Substitutions in a nanobody directed at a Chitinophagaceae sulfurtransferase

The target is a sulfurtransferase from Chitinophagaceae, or possibly one domain of that protein. Its site is a largely helical surface bordered by loops, with exposed hydrophobic side chains among charged and polar ones. The binder is a 120-residue nanobody. All structures and binding outcomes described here come from computation, and none has been measured.

Target sequence: MISLIKQLFGSKTDLEMILKNGAVILDVRTKNEYDAGHIQHSRHVPLDIIRQQLNQLKKLNKPIITVCRSGSRSAIAKSLLQNAGIEAYNGGSWITFKNKYGIK

Starting nanobody sequence: QVQLQESGGGLVQAGGSLRLSCAASGRSFNDLALAWFRQTPGKEREFVAAIILIDGTKLYADSVKGRLTISRGNAKNTVSLQMNVLKPDDTAVYYCAAFLLAPGSKKSYWGQGTQVTVSS

A model of the two together, with the target as the first chain:
Amino acid sequence: MISLIKQLFGSKTDLEMILKNGAVILDVRTKNEYDAGHIQHSRHVPLDIIRQQLNQLKKLNKPIITVCRSGSRSAIAKSLLQNAGIEAYNGGSWITFKNKYGIK
Amino acid sequence: QVQLQESGGGLVQAGGSLRLSCAASGRSFNDLALAWFRQTPGKEREFVAAIILIDGTKLYADSVKGRLTISRGNAKNTVSLQMNVLKPDDTAVYYCAAFLLAPGSKKSYWGQGTQVTVSS
């Protein structure tokens, strides 16, 4: 019972289910980084302009998973989105996230 | 180009308080986010809190909301992290970081870290 509860609601968020339910992958790296390679179908909003895009992102009415190179920018981005009332999760490194969830 | 100096770490009993301080020097940057991250051995660095200097916006990780408070320090380009009701899980090296929010920049700057140890 406790391990099943931990599996469903554990200390780490299960991003696979959030992805399956239509989450938007938000890449917060620079344009040059994004153009050099990114997750297919990810939305690109660099961290330095994300505050100007909060209304548009909120209107998506979908959970947002932030990604970046190493996880630091995506952590800040996730907190910015949550502060604006947007359901958001830190996906960390885009390469690690891509590989972990088998995304192209 | 930006140098970060942390202070205020140490040993404290569970339920106690500590105040960390971070000063950013080098250049005046209205477009900085000053942030605290923490890391325990064998784990990835975890975001704790940030403040965006131009407008004072404060950001917190879910795990620390309500217990830790980030604020501007007395000097320009400084921040404090007030840590209350500390738990053993808060034991970590706390890093100050500065993120330059200039268009196209990925630049970040990191301090050397300060140890916080919370004993039970």
């Amino acid at each position: 019972m406790i391990s099943l509860i931990k599996q469903l609601f554990g200390s780490k968020t299960d991003l696979e289910m959030i992805l399956k339910n239509g989450a938007v992958i938000l890449d917060v790296r620079t344009k040059n980084e994004y153009d050099a390679g990114h997750i297919q179908h990810s939305r690109h909003v660099p961290l330095d302009i994300i505050r100007q895009q909060l209304n548009q992102l909120k209107k998506l009415n979908k959970p947002i998973i932030t990604v970046c190179r190493s996880g630091s920018r995506s952590a800040i981005a996730k907190s910015l989105l949550q502060n604006a009332g947007i359901e958001a999760y830190n996906g960390g490194s885009w390469i690690t996230f891509k590989n972990k969830y088998g995304i192209k | 180009q930006v140098q970060l100096q942390e202070s205020g770490g140490g040993l404290v009993q569970a339920g106690g308080s500590l105040r960390l301080s971070c000063a950013a020097s080098g250049r005046s940057f209205n477009d900085l986010a000053l942030a605290w991250f923490r890391q325990t051995p064998g784990k990835e660095r975890e975001f704790v809190a940030a403040i965006i200097l131009i407008d004072g916006t404060k950001l917190y990780a879910d795990s620390v909301k309500g217990r830790l408070t980030i604020s501007r320090g007395n000097a320009k380009n400084t921040v404090s992290l007030q840590m209350n009701v500390l738990k053993p899980d808060d034991t970590a090296v706390y890093y100050c970081a500065a993120f330059l929010l200039a268009p196209g920049s990925k630049k970040s700057y990191w301090g050397q870290g300060t140890q916080v140890t919370v004993s039970s």

Residues are numbered sequentially along each chain, without an antibody numbering scheme. In the starting model, nanobody framework residue F37 rests on target S72, and F47 covers target A75, I76 and S79. Nanobody Y60 hydrogen-bonds through its backbone to target S79, and D62 pairs with target K78. From CDR2, I52 and D55 meet target R51, while L59 lies on target S79, L80 and N83. From CDR3, F99 covers target S72, R73 and I76, L101 lies on target L47 and D48, and K106 sits near target R69.

Every substitution is in the nanobody. Each variant is built on and compared with the baseline, the best design up to that point, which is initially the starting sequence.

Variant 1 combines I to G at position 52 with P to M at position 103, and the expected result is much weaker binding. In the baseline, I52 lies against target R51 and P103 grazes target D48. The variant has no reliable pose, so its new contacts are unknown. Removing both a packing side chain and a proline may leave the two loops too flexible.

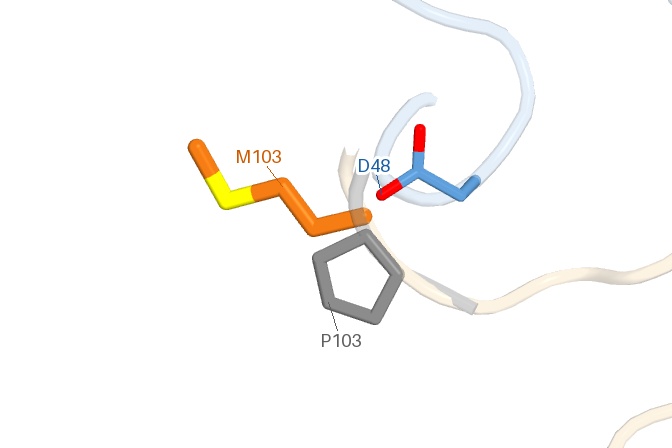
P to M at position 103, overlaid on the baseline pose near target D48, with the old side chain gray, the new one orange and target residues blue. These views use one predicted model apiece and draw its polar contacts as dashes; only those that persist from model to model count as bonds in the text.

Variant 2 carries I to Y at position 52, I to W at position 54 and S to Q at position 105. Its predicted binding deteriorates sharply, and the model cannot place it with confidence. Both isoleucines border target R51, I54 only lightly, and S105 brushes target T30. Aromatic rings can stack on arginine, but two large ones may crowd this part of CDR2.

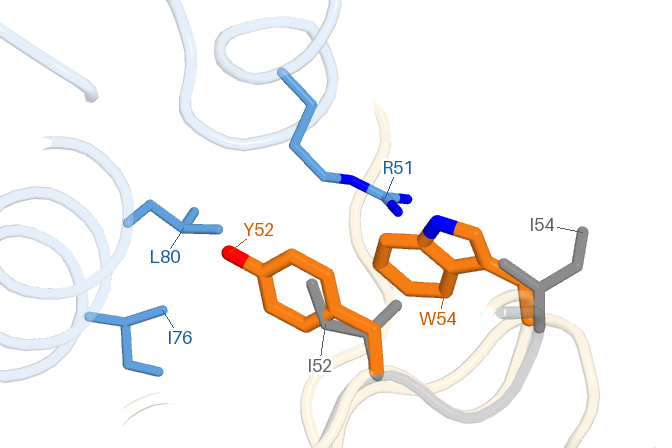
I to Y at position 52 and I to W at position 54, overlaid on the baseline pose with target R51, I76 and L80.

For variant 3, G to D at position 104 and S to T at position 105, the model expects binding to fall steeply. Both original residues skim target T30, and G104 also approaches target D48. No dependable pose results, but repulsion between the new aspartate and D48 is one possible cause.

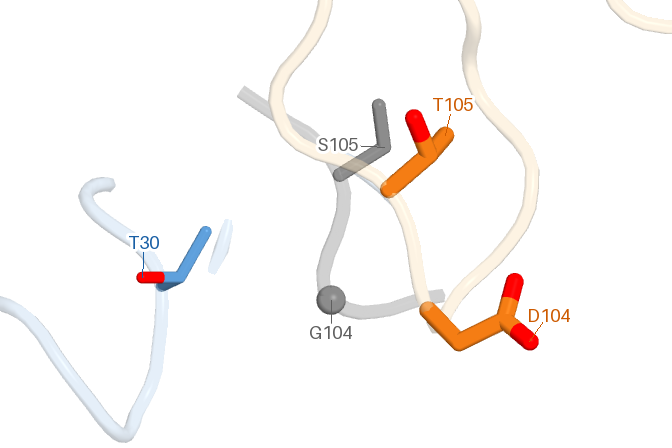
G to D at position 104 and S to T at position 105, overlaid on the baseline pose beside target T30.

Grafting F to R at position 99, A to Q at position 102 and K to S at position 106 onto the baseline (variant 4) is predicted to loosen its grip greatly. A102 has only slight contact with target D48, and removing K106 should relieve repulsion from target R69. However, the ring covering target S72, R73 and I76 becomes a positive charge beside R73, which could explain why no convincing pose is found.

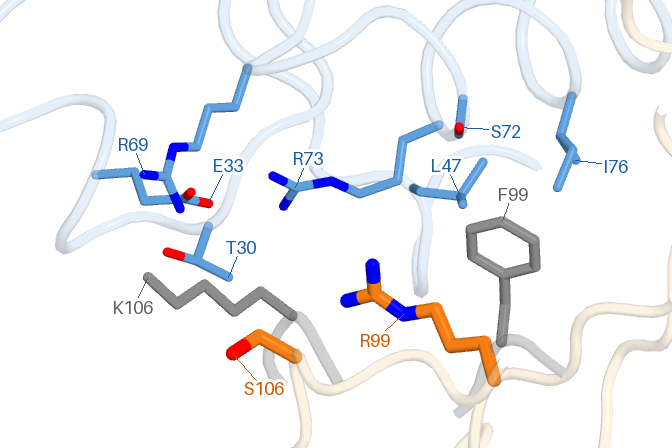
F to R at position 99 and K to S at position 106, overlaid on the baseline pose with target R69, S72, R73 and I76.

Variant 5 pairs I to V at position 52 with F to G at position 99, and is expected to bind more weakly. Valine offers target R51 one carbon fewer, and glycine offers target S72, R73 and I76 no side chain at all. The pose is uncertain, and lost packing is a plausible reason.

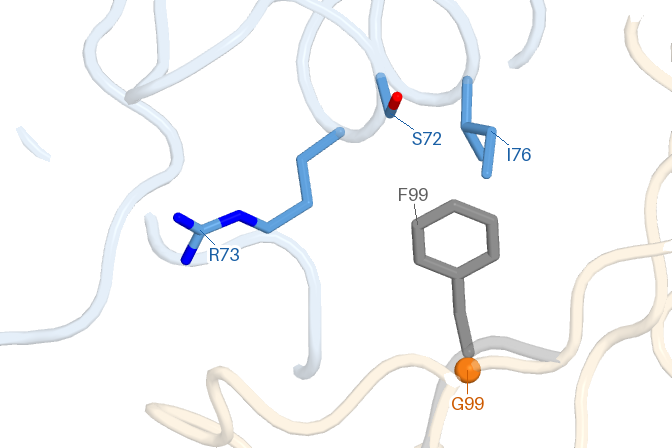
F to G at position 99, overlaid on the baseline pose with target S72, R73 and I76.

With I to R at position 52, G to R at position 104 and S to F at position 105 (variant 6), computed binding deteriorates markedly. One arginine replaces the residue lying on target R51, inviting repulsion, while the other two substitutions add bulk where small residues skirt target T30. The model settles on no pose that could separate these effects.

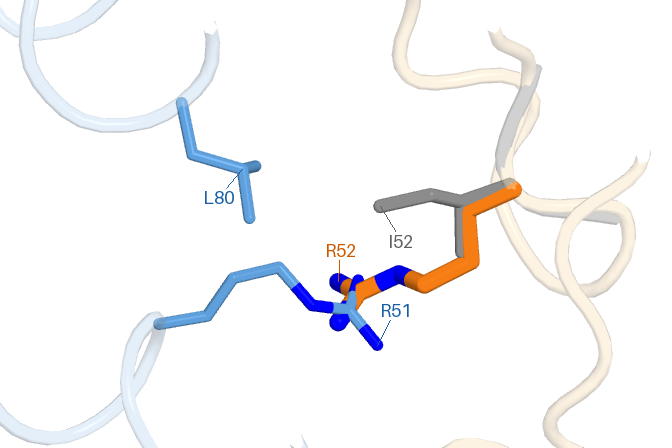
I to R at position 52, overlaid on the baseline pose with target R51 and L80.

For variant 7, D to P at position 55 and P to V at position 103, the model expects a large drop in binding. Proline cannot keep the salt bridge from D55 to target R51, and valine changes a marginal contact with target D48. The variant is not reliably placed. Adding a proline to one loop and removing one from another may also reshape both.

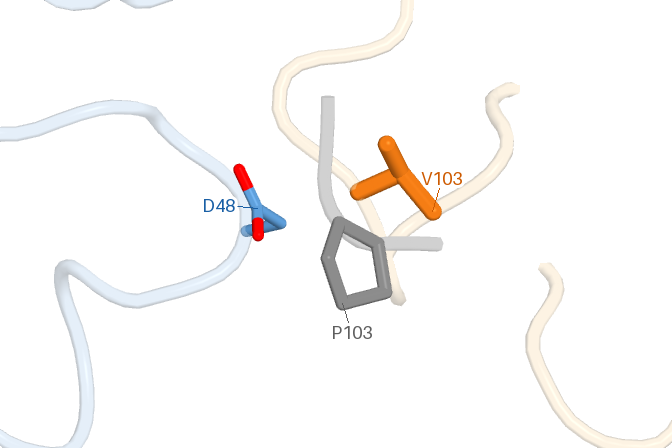
P to V at position 103, overlaid on the baseline pose near target D48.

Introducing L to R at position 101 and P to E at position 103 (variant 8) is predicted to loosen the grip considerably. Arginine could in principle pair with target D48, but it displaces the leucine fitted against target L47 and D48, and the glutamate brings a like charge toward D48. Either might account for the lack of a trustworthy pose.

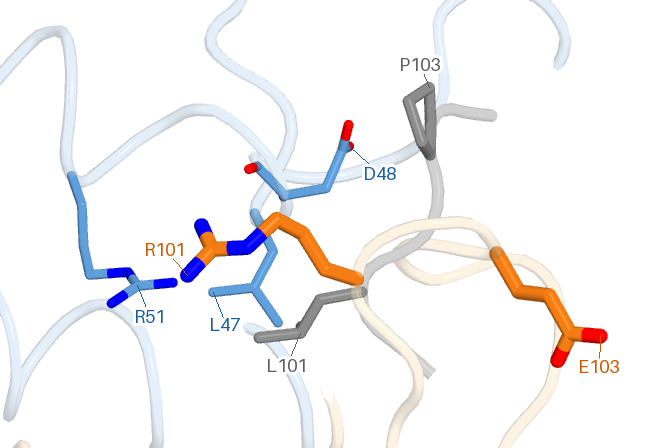
L to R at position 101 and P to E at position 103, overlaid on the baseline pose with target L47, D48 and R51.

Variant 9 carries N to K at position 30, L to S at position 101 and P to Y at position 103. The expectation is much weaker binding, with no well-defined pose. N30, in CDR1, has no stable contact, and P103 only grazes target D48. Suspicion therefore falls on serine, which is probably too small and polar to cover target L47.

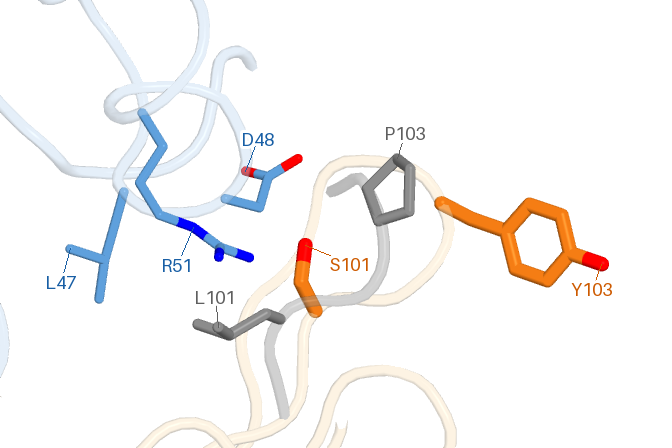
L to S at position 101 and P to Y at position 103, overlaid on the baseline pose with target L47, D48 and R51.

With P to Y at position 103, G to N at position 104 and K to G at position 106 (variant 10), predicted binding improves. Y103 grazes target D48 as the proline did, and N104 adds a light contact with target K31 to those with T30 and D48. G106 brushes target T30 and R73, and the positive charge near target R69 is gone. That relief may contribute, although no substitution is tested alone. The result also suggests that tyrosine was not the main problem in variant 9. All three substitutions enter the baseline.

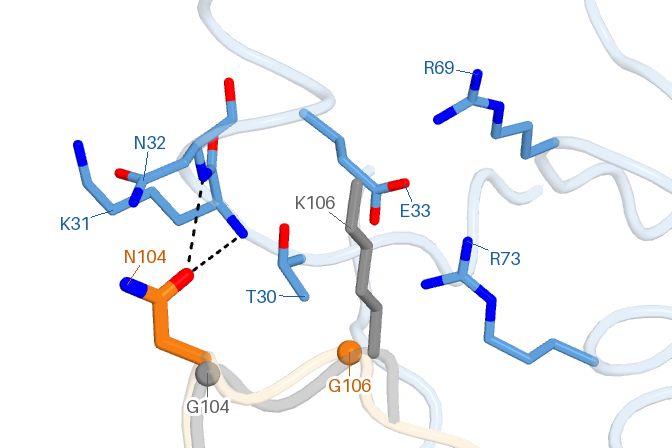
G to N at position 104 and K to G at position 106, with target T30, K31, R69 and R73.

For variant 11, A to V at position 35 and L to F at position 101, the model expects binding to fall a long way. A35 lies just within reach of target I76, and L101 rests on target L47 and D48. Both replacements stay hydrophobic but are larger, so the absence of a credible pose may reflect limited room.

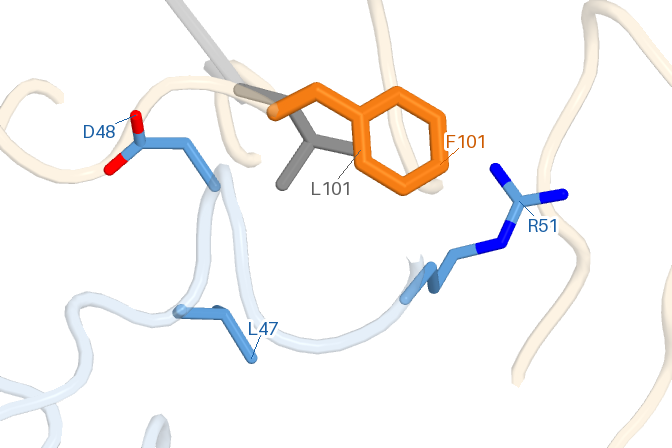
L to F at position 101, overlaid on the baseline pose with target L47, D48 and R51.

Grafting G to W at position 56 and K to Q at position 107 onto the baseline (variant 12) is predicted to improve its grip. Neither position, in CDR2 and CDR3 respectively, touches the target consistently before or after, so the contacts do not explain the gain. Both substitutions are carried forward.

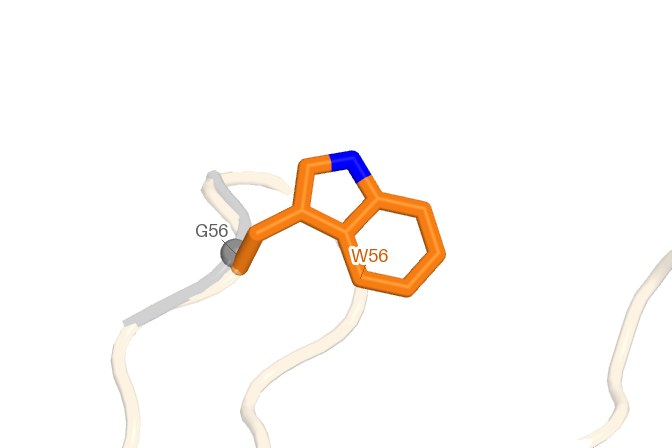
G to W at position 56, with no target residue close enough to be drawn.

Variant 13 combines L to A at position 59 with L to N at position 101, and is expected to bind far more weakly. One leucine covers target S79, L80 and N83, and the other target L47 and D48. The variant cannot be placed securely, perhaps because hydrophobic cover is reduced at two separate patches.

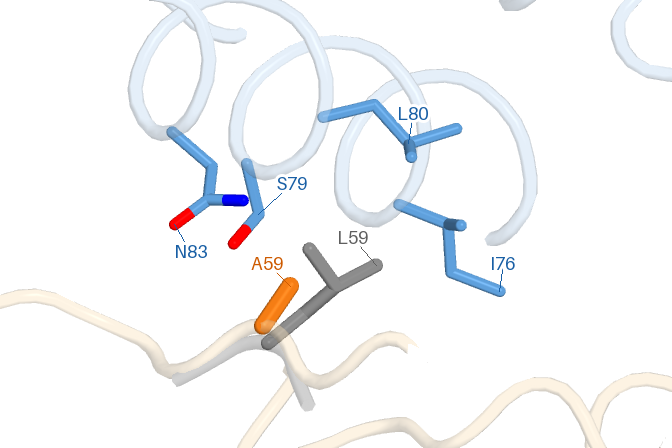
L to A at position 59, overlaid on the baseline pose with target I76, S79, L80 and N83.

After Y to R at position 103, S to D at position 105 and G to R at position 106 (variant 14), modelled binding deteriorates severely. R103 and D105 retain only the faint contacts with target D48 and T30, and R106 loses those of glycine with target T30 and R73. Nanobody F99 gains contact with target L47, and Q107 meets target T30 and hydrogen-bonds to R73, but Y60 loses its bond to target S79. Returning a positive charge to position 106, in a region bordered by target arginines, may be unfavorable.

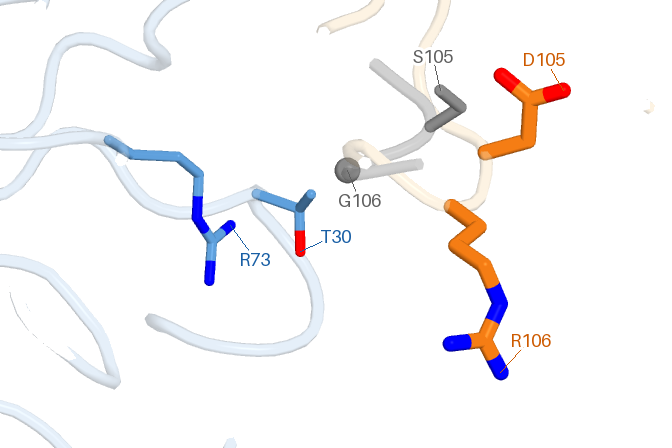
S to D at position 105 and G to R at position 106, with target T30 and R73.

For variant 15, N to R at position 30, D to S at position 55 and L to I at position 59, the model expects binding to rise. The pose shifts. R30, like the asparagine, makes no lasting contact, and S55 only grazes target R51 where D55 formed a salt bridge. I59 keeps target S79 and L80 and trades N83 for I76. Nanobody A50 also meets target I76, and I52 moves from target R51 to L47 and D48. The bonds from nanobody Y60 to target S79 and from D62 to target K78 are lost. Better hydrophobic packing appears to outweigh these polar losses, though no single substitution can be credited. This variant becomes the baseline.

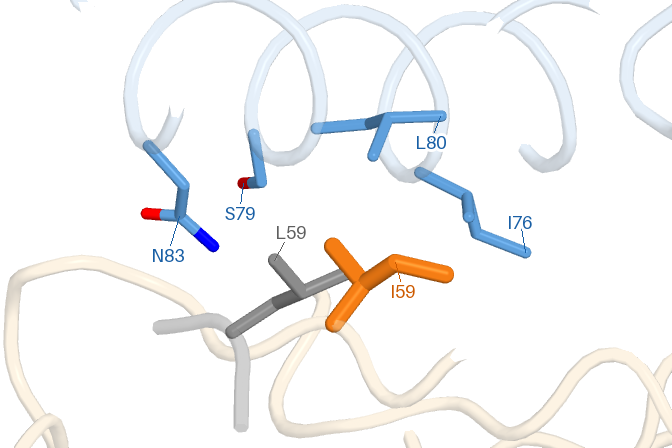
L to I at position 59, with target I76, S79, L80 and N83.

Placing F to I at position 99, G to Q at position 106 and S to E at position 108 on the baseline (variant 16) is predicted to loosen its grip substantially. In the shifted baseline, G106 has a backbone hydrogen bond to target R69. Q106 keeps it and packs against target E33 and R69, while E108 hydrogen-bonds to target S70 and S72, where serine only brushed R69. However, I99 retains only target R73, giving up S72 and I76. Nanobody F37, F47 and I52 also lose target I76, A75 and L47, respectively. The added polar contacts seem not to compensate for this lost packing.

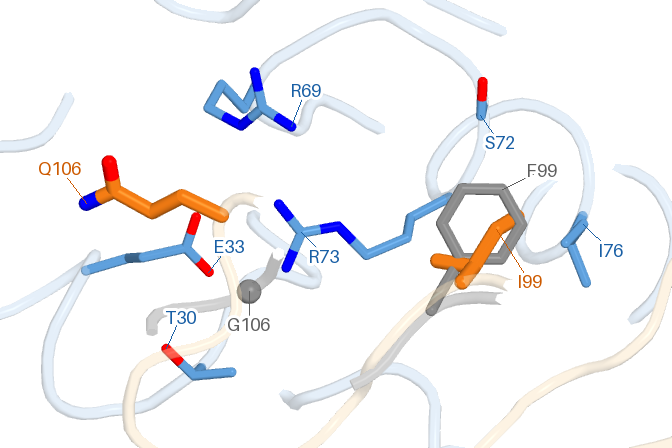
F to I at position 99 and G to Q at position 106, with target E33, R69, S72, R73 and I76.

Variant 17 carries I to P at position 52, F to R at position 99 and G to P at position 106. Much weaker binding is expected, and no reliable pose emerges. The substitutions remove the side chains covering target L47 and D48 from CDR2 and target S72, R73 and I76 from CDR3. Proline at 106 also restricts a backbone that bonds to target R69, so several causes are plausible.

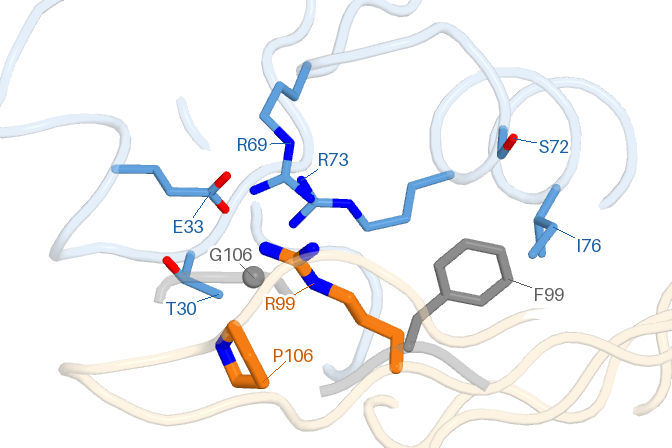
F to R at position 99 and G to P at position 106, overlaid on the baseline pose with target R69, S72, R73 and I76.

With F to Y at position 99, L to W at position 101 and N to G at position 104 (variant 18), predicted binding deteriorates greatly. Tyrosine adds a hydroxyl to the ring on target S72, R73 and I76, and tryptophan may overfill the space at target L47 and D48. Glycine could loosen the backbone through which N104 now bonds to target T30. The pose is too uncertain to distinguish these possibilities.

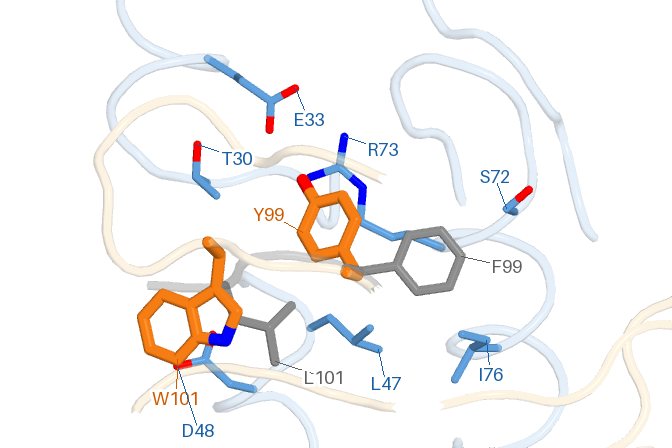
F to Y at position 99 and L to W at position 101, overlaid on the baseline pose with target L47, D48, S72, R73 and I76.

For variant 19, I to L at position 59, A to Q at position 102 and S to V at position 105, the model expects a steep fall in binding and finds no dependable pose. I59 covers target I76, S79 and L80, A102 skims target T30, K31 and D48, and S105 skims target T30, E33 and R69. Leucine was accommodated in earlier baselines, so crowding in CDR3 is a reasonable suspect, although the shifted pose may also depend on isoleucine.

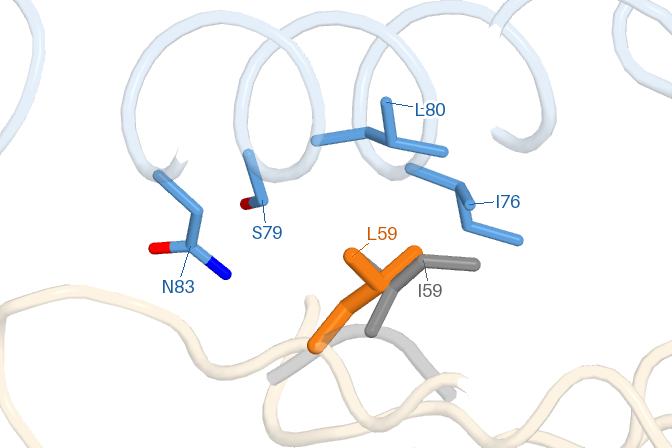
I to L at position 59, overlaid on the baseline pose with target I76, S79, L80 and N83.

The best design overall is variant 15, which has a confidently modelled interface and is predicted to bind far better than the start. It accumulates R30, S55, W56, I59, Y103, N104, G106 and Q107.

Final nanobody sequence: QVQLQESGGGLVQAGGSLRLSCAASGRSFRDLALAWFRQTPGKEREFVAAIILISWTKIYADSVKGRLTISRGNAKNTVSLQMNVLKPDDTAVYYCAAFLLAYNSGQSYWGQGTQVTVSS

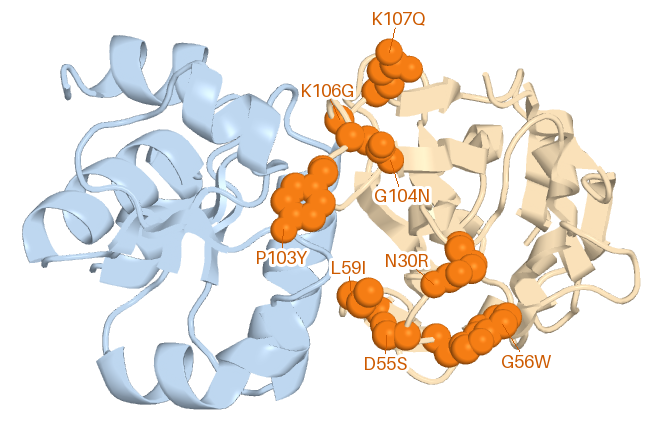
The final complex, with the target pale blue, the nanobody pale orange and side chains that differ from the start as orange spheres.

The predictions favor a binder that covers two hydrophobic patches with closely fitting side chains. Around target I76, these are nanobody F37, F47, A50, I59 and F99. At target L47 and D48, they are the medium-sized aliphatic residues I52 and L101. Around these patches, the favored design uses uncharged hydrogen bonds: nanobody T57 to target R51, and backbone bonds from Y60, Y103, N104 and G106 to target N83, N32, T30 and R69, respectively. The starting salt bridges appear dispensable in this pose.

The predictions argue against replacing I52, F99 or L101, since every variant that does so fares worse. They also favor keeping positions 102 and 105 small, and avoiding positive charge near target R69 and R73 or negative charge near target D48. Because every variant carries several substitutions, these preferences for individual positions remain inferences.